User: The target is a bacterial universal stress protein: MFKKILIVVDNSEVMKDAVEYTTTLFPDAFFYLFSIINLGSFSGFYTKAVYKEMNQLSQETFLMLEGLLEKKSIQFTTETEVGDPVSEVLSFARNNGVDLIVMETHAGITANKIKLGKTTFSMIMHSSIPVLLLGEDLKPNPSPRILHPTTGSKYSELATQITGEVAAQWKSTIDVLVLSGDKESVKTRVEGILANSKAKGNFSFAEHGKEVSSVISQASNADIIIGSRGSPRKSYKLRFIFRPLALDPHIRLIVAFLPKPFLLVCD

The starting nanobody, numbered sequentially along the chain, is: DVQLQASGGGSVQAGGSLRLSCVASQNIVGTVEMGWYRQVPGSQRERVALIYRDRIDYAGSVEGRFTISRDNAKNSIYLQMNNLKPEDSAVYYCRANLDWLYWGQGTQVTVSS

Backbone model:
Amino acid sequence: MFKKILIVVDNSEVMKDAVEYTTTLFPDAFFYLFSIINLGSFSGFYTKAVYKEMNQLSQETFLMLEGLLEKKSIQFTTETEVGDPVSEVLSFARNNGVDLIVMETHAGITANKIKLGKTTFSMIMHSSIPVLLLGEDLKPNPSPRILHPTTGSKYSELATQITGEVAAQWKSTIDVLVLSGDKESVKTRVEGILANSKAKGNFSFAEHGKEVSSVISQASNADIIIGSRGSPRKSYKLRFIFRPLALDPHIRLIVAFLPKPFLLVCD
Amino acid sequence: DVQLQASGGGSVQAGGSLRLSCVASQNIVGTVEMGWYRQVPGSQRERVALIYRDRIDYAGSVEGRFTISRDNAKNSIYLQMNNLKPEDSAVYYCRANLDWLYWGQGTQVTVSS
């Protein structure tokens, strides 16, 4: 169960909705509201003026979020840093025992191209802990219907375990979509993992070559998707050569096109 | 620019206590986010304690042992460190978040077993 949750705070109009959504799912967690001021290429005498403006906006956003969280009796703290967003979030998460990172995705806005925000993509590629990706039009739901796409491999076991645990807590249904592998073997393995949380899944099976379209089709009946990023990187040389391919192309497409919250399990 | 002067470090045996002080060169205590951070060589700085308006927060590793406080009249923040452990050994820095992130010069804390 997630106990220490980091929310990447920006100054977007939807930040209140993201916090409301997340705290509805995890009302007993401790929250870090984390703002990173990325000065990028700013330098010289403008740097402090830019920082001051960005910091003032962040502090105004914090005050609004603090009011929301205090009314809900949710425990939290705030943190401001300067630097690269991905580096700062992952370092903070490691040092403070954060077990879930929550961030907005800025994907799928352009009609004819797949675009995943640079920070979102880099976070997905480098995180060692789960990342909850939130889109627009969030609707708080304490009992969301779960879609769990899985291959049943050992690399997806943590995602299946998390699915069972949160489904028990949320009292949610689980639709398991098996993407590959032997149907009976994968079903039995997934059922065994879900049973540790006394959870049961409704199973369906994707046809070979239709994995992404099957997830997209079934997502219309789900409120949240929980899946695995895939195999951990093992060989430095092989992983470095295939770094652009380290993120499963199916996951990239699913995150980019689906307007659903996506809990991506990274380990 | 704001200058922060940290002091109060030293050597102590495990279970001992130390009190750190940080004096700001401008009247900012009570109005801006301030905190104590620590760094072990080869690692990034980590936050130990934060004070901002009526909110005080601690890292889990020090909660119950460390206490941050402020004295607006002396333009200072403090860190009372009790029941010190060898893993608390680090250089401690104070920070203020104003029109920049201002850091004090570090003060060394060494806890021997």

All structures and outcomes here are computed predictions, not measurements.

How does glutamine in place of the binder's Asn97 affect the favourability of binding?

Model: Predicted favourability drops sharply. Asn97, in CDR3, hydrogen-bonds to the target's helical residues Tyr51 and Asn55. Glutamine offers the same amide on a longer arm, yet the variant has no reliable pose, suggesting that reach matters here.

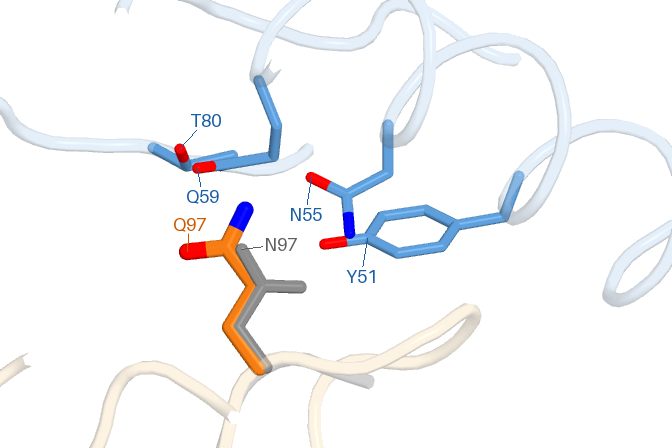
Glutamine in place of Asn97, overlaid on the earlier pose near Tyr51 and Asn55, with the old side chain gray, the new one orange and target residues blue. These views use one predicted model apiece and draw its polar contacts as dashes; the description keeps to bonds found in a majority of the models.

User: Does asparagine in place of the binder's Arg95 gain or lose affinity?

Model: It loses a great deal of predicted affinity. This CDR3 arginine forms salt bridges with the target's Glu79 and Glu81 and hydrogen-bonds to the Thr80 backbone. Short, neutral asparagine cannot pair charges with that acidic strand, which may explain why no dependable pose emerges.

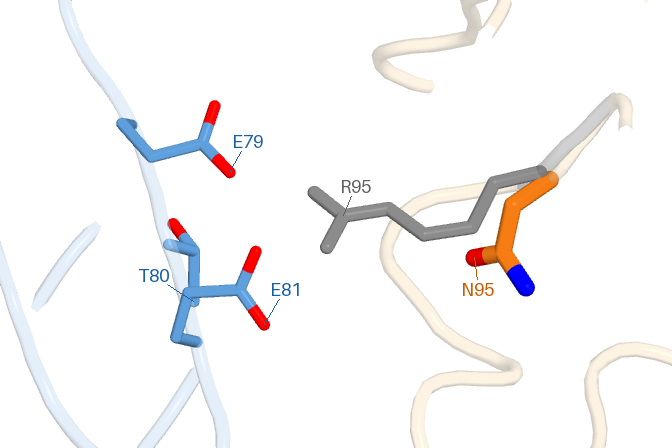
Asparagine in place of Arg95, overlaid on the earlier pose near target Glu79, Thr80 and Glu81.

User: Rate histidine in place of Leu50: helps, hurts or neutral?

Model: It helps, as modelled, and is carried forward. Leu50, in CDR2, only grazes the target's Thr77 and Thr78, whereas histidine hydrogen-bonds to the Thr78 backbone. A polar ring plausibly suits this exposed strand better. The binder's Arg47 loses its own bond to that backbone, while its Glu33 gains bonds to target Thr80.

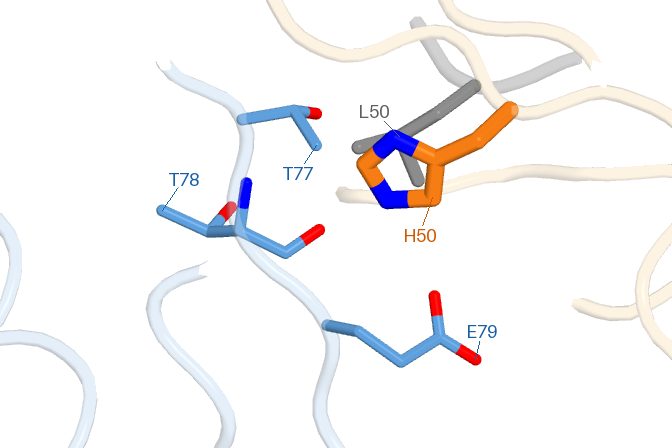
Histidine in place of Leu50, near target Thr77, Thr78 and Glu79.

User: Is asparagine in place of Glu33 likely to harm binding?

Model: Yes, it is predicted to be harmful. Glu33, in CDR1, sits near the like charge of target Glu79 but hydrogen-bonds to Thr80's side chain and backbone. The shorter asparagine loses both bonds and merely brushes target Gln59. Those bonds seem worth more than relief from repulsion.

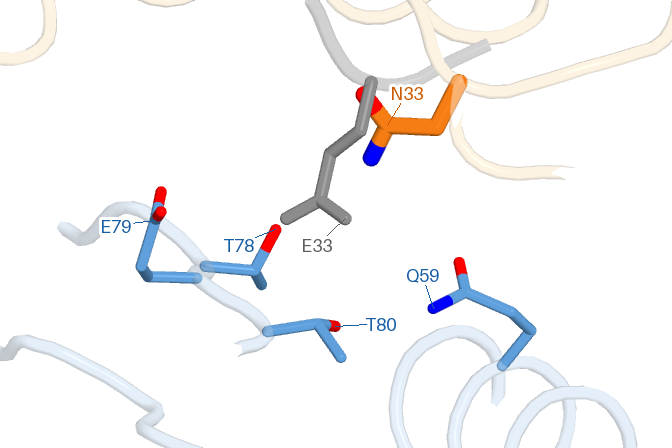
Asparagine in place of Glu33, near target Gln59, Glu79 and Thr80.

User: Does lysine in place of Trp100 undermine the best design so far?

Model: Yes, severely, in the prediction. This CDR3 tryptophan lies against the target's Leu39, Thr47, Lys48 and Tyr51. Lysine lacks its broad ring and would bring positive charge near Lys48, both plausible reasons why the variant finds no reliable pose.

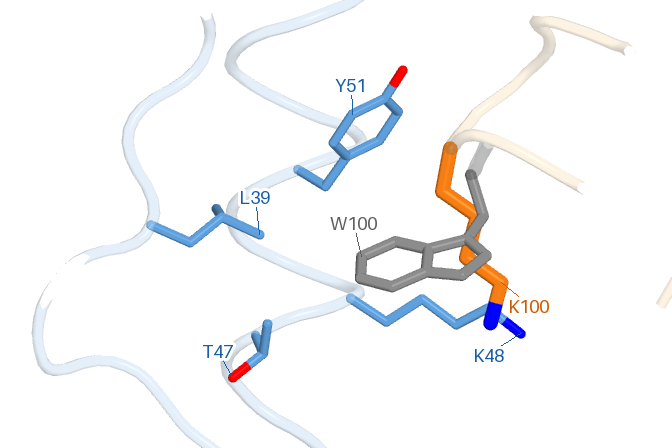
Lysine in place of Trp100, overlaid on the earlier pose near target Leu39, Thr47, Lys48 and Tyr51.

User: How does glutamate in place of Trp100 affect the favourability of binding?

Model: Predicted favourability goes down, though less than with lysine. Glutamate rests against target Lys48 and forms a salt bridge with it, but gives up Leu39, Thr47 and Tyr51. A complementary charge apparently cannot replace the ring's wide coverage.

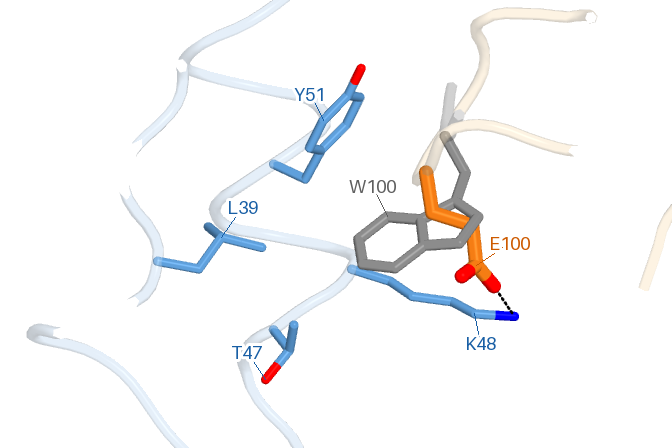
Glutamate in place of Trp100, near target Leu39, Thr47, Lys48 and Tyr51.

User: Does aspartate in place of Asn97 gain or lose affinity?

Model: It loses heavily in predicted affinity, with no trustworthy pose. Aspartate matches asparagine's size but is charged and cannot donate hydrogen bonds, so the link to target Tyr51 and Asn55 may need a neutral amide as well as the proper length.

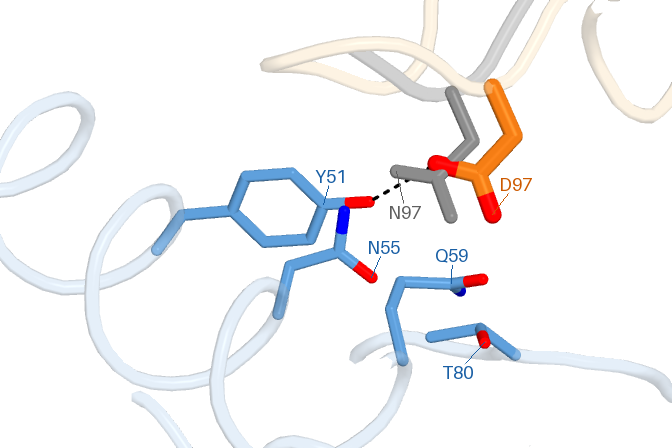
Aspartate in place of Asn97, near target Tyr51 and Asn55.

User: Rate valine in place of Leu101.

Model: It hurts predicted binding. Leu101, in CDR3, spans the target's helical Tyr51 and the strand residue Val82. Valine keeps only Tyr51, probably being too short to touch both. The binder's Arg95 also loses its salt bridge to target Glu79.

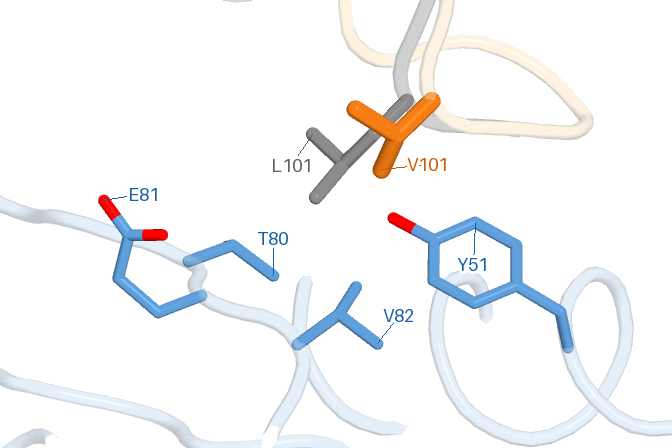
Valine in place of Leu101, near target Tyr51 and Val82.

User: Is glutamate in place of Arg53 likely to harm binding?

Model: Yes, the prediction is unfavourable. Arg53, in CDR2, forms a salt bridge with Glu66 on a target helix. Glutamate makes no lasting contact, as might be expected of an acid facing another acid.

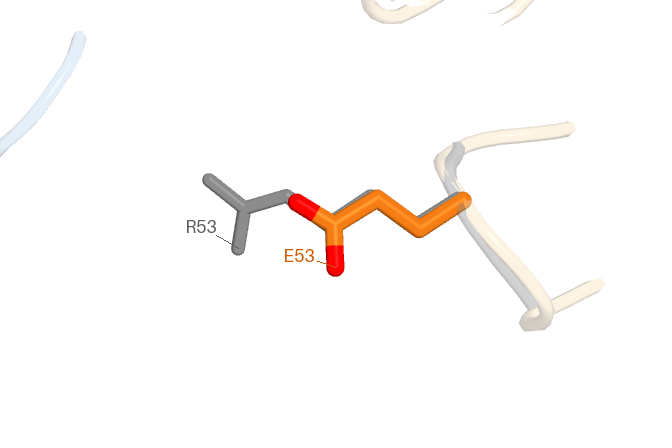
Glutamate in place of Arg53, with the earlier binder overlaid on the new pose and no target residue near enough to show.

User: Does serine in place of Asn97 undermine the best design so far?

Model: Yes, predicted binding suffers greatly and the pose becomes uncertain. Serine can hydrogen-bond, but its short hydroxyl side chain probably cannot engage target Tyr51 and Asn55 as the amide does.

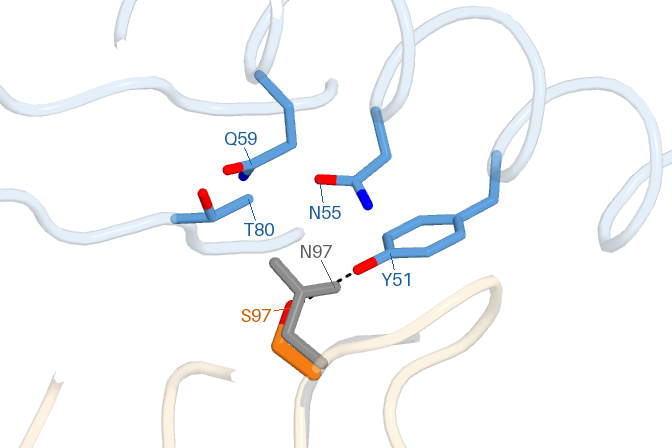
Serine in place of Asn97, near target Tyr51 and Asn55.

User: How does histidine in place of Asp57 affect the favourability of binding?

Model: Predicted favourability rises sharply, and this edit joins His50. Asp57, in CDR2, touches only the target's Thr77. Histidine keeps that contact and adds the target's Phe30 and Tyr32, aromatic strand residues that likely suit a ring better than a carboxylate. The binder's Arg47 also regains hydrogen bonds to Thr77 and the Thr78 backbone.

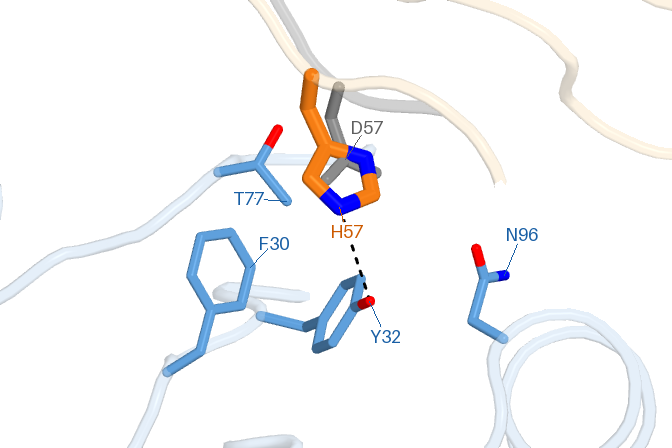
Histidine in place of Asp57, near target Phe30, Tyr32 and Thr77.

User: Does methionine in place of Leu101 gain or lose affinity?

Model: It loses predicted affinity. Leucine now touches the target's Tyr51, Glu81 and Val82, while methionine retains only Val82. Together with valine, this suggests that leucine's shape matters beyond its hydrophobicity.

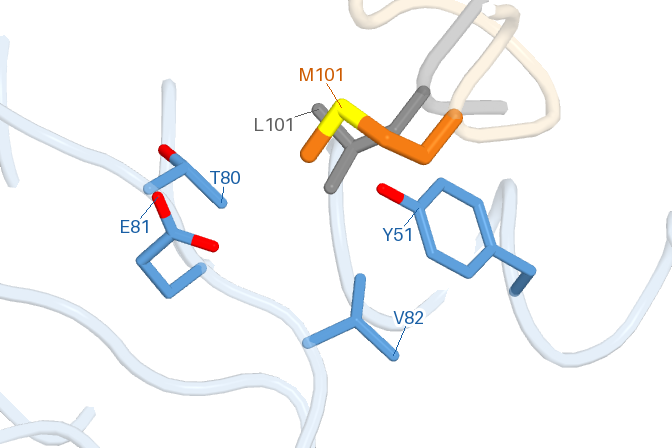
Methionine in place of Leu101, near target Tyr51, Glu81 and Val82.

User: Rate arginine in place of Tyr52.

Model: It helps predicted binding and is kept. Tyr52, in CDR2, hydrogen-bonds to target Gln59. Arginine preserves that bond, lies against Phe62 and adds a salt bridge to Glu66. Its length and positive tip appear well matched to this helix face.

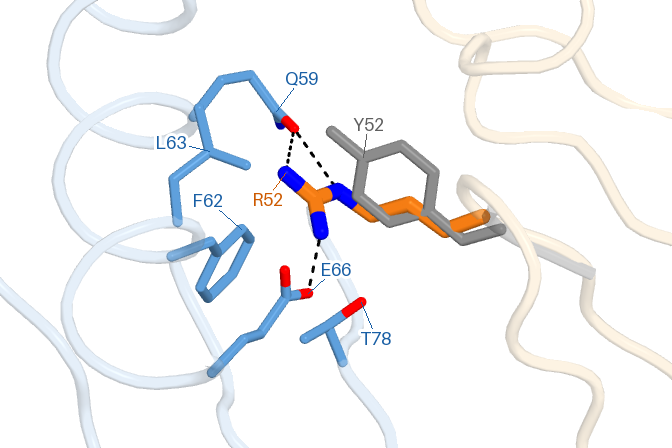
Arginine in place of Tyr52, near target Gln59, Phe62 and Glu66.

User: Is histidine in place of Arg55 likely to harm binding?

Model: No, it is predicted to be roughly neutral, and Arg55 stays. This CDR2 arginine forms a salt bridge with target Glu70 and rests on Phe76. Histidine keeps the Phe76 contact and hydrogen-bonds to Glu70, so a full charge seems optional.

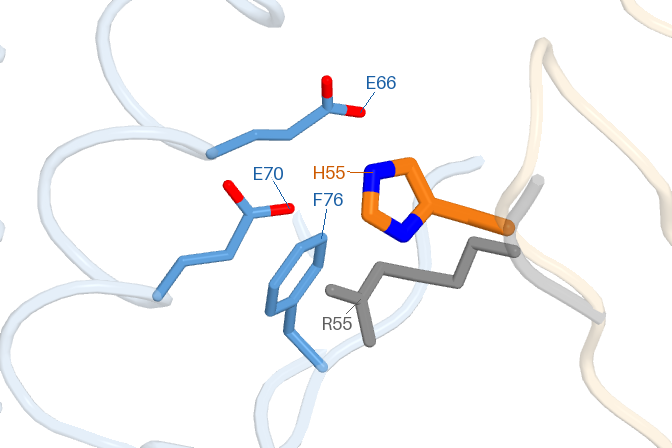
Histidine in place of Arg55, near target Glu70 and Phe76.

User: With His57 and Arg52 present, does asparagine in place of Glu33 undermine the best design so far?

Model: Yes, predicted binding weakens again. Both bonds to target Thr80 vanish, leaving a faint touch on Gln59, and the binder's His50 loses its bond to the Thr78 backbone. Glutamate's reach still seems to outweigh its awkward charge.

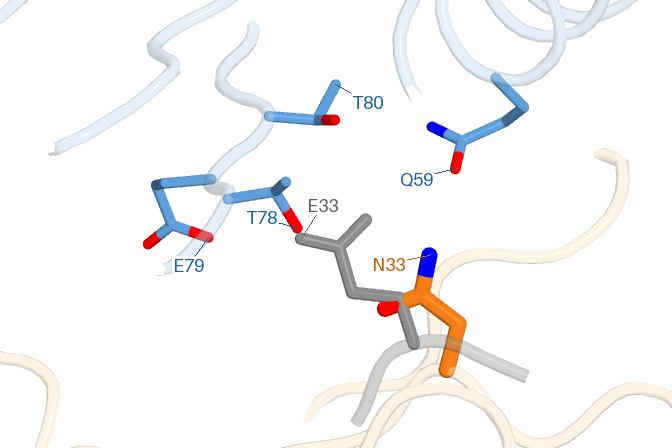
Asparagine in place of Glu33, near target Gln59, Thr78 and Thr80.

User: How does leucine in place of Asp99 affect the favourability of binding?

Model: Predicted favourability falls steeply, with no reliable pose. Asp99, in CDR3, rests against target Lys52 without a salt bridge. That modest contact doesn't explain so large a loss; aspartate may offer general charge attraction or help shape the loop.

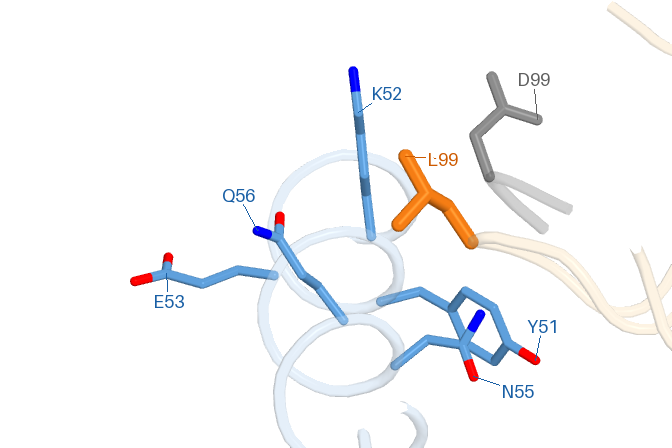
Leucine in place of Asp99, overlaid on the earlier pose near target Tyr51, Lys52 and Asn55.

User: On the best design so far, does glutamine in place of Asn97 gain or lose affinity?

Model: It loses much predicted affinity, though this time a pose holds. Asn97 now hydrogen-bonds to the target's Tyr51, Asn55 and Thr80. Glutamine keeps the last two but loses Tyr51, and the binder's Glu33 lets go of Thr80. The extra length may disturb this shared network.

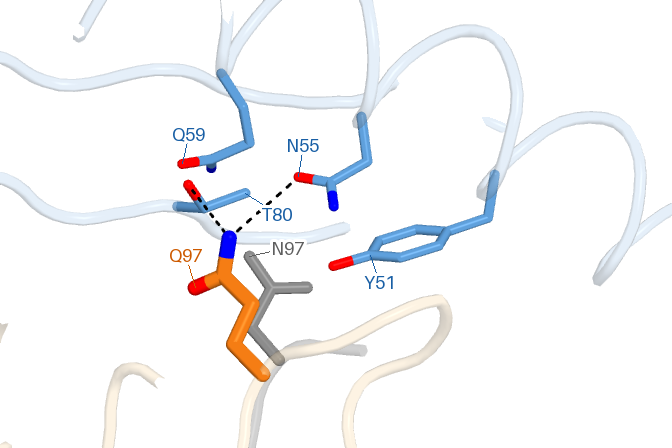
Glutamine in place of Asn97, near target Tyr51, Asn55 and Thr80.

User: Which design comes out best, and what does this target want?

Model: The best carries His50, Arg52 and His57, and is predicted to bind far better than the start, with a confidently modelled interface: DVQLQASGGGSVQAGGSLRLSCVASQNIVGTVEMGWYRQVPGSQRERVAHIRRDRIHYAGSVEGRFTISRDNAKNSIYLQMNNLKPEDSAVYYCRANLDWLYWGQGTQVTVSS

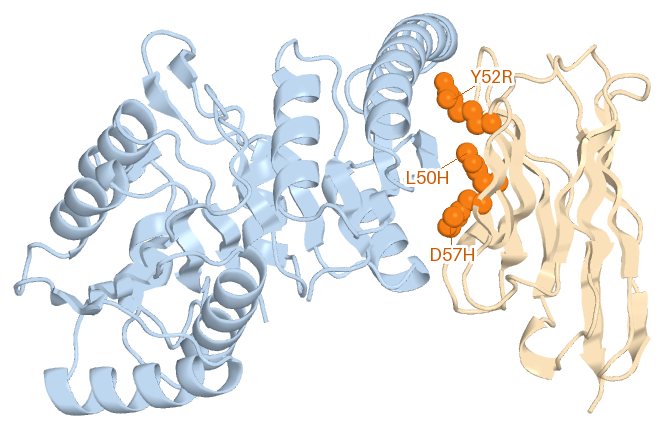
The final complex, with the target pale blue, the binder pale orange and the changed side chains as orange spheres.

The predictions favor preserving the binder's CDR3: Arg95 for the target's Glu79 and Glu81, the short amide of Asn97 for Tyr51, Asn55 and Thr80, Asp99 beside Lys52, the broad ring of Trp100 across Leu39, Thr47, Lys48 and Tyr51, and Leu101 between Tyr51 and Val82. In CDR1, they favor Glu33 reaching target Thr80.

In CDR2, they favor a polar ring at binder position 50 for the target's Thr78 backbone, a ring at 57 for Phe30 and Tyr32, and arginines at 52 and 53 for Glu66. Either arginine or histidine serves at 55, facing target Glu70 and Phe76.

They argue against an acid at binder position 53, shortening Glu33 or Arg95 to asparagine, changing the length or charge of Asn97, leucine at 99, a charged chain instead of Trp100, and valine or methionine at 101.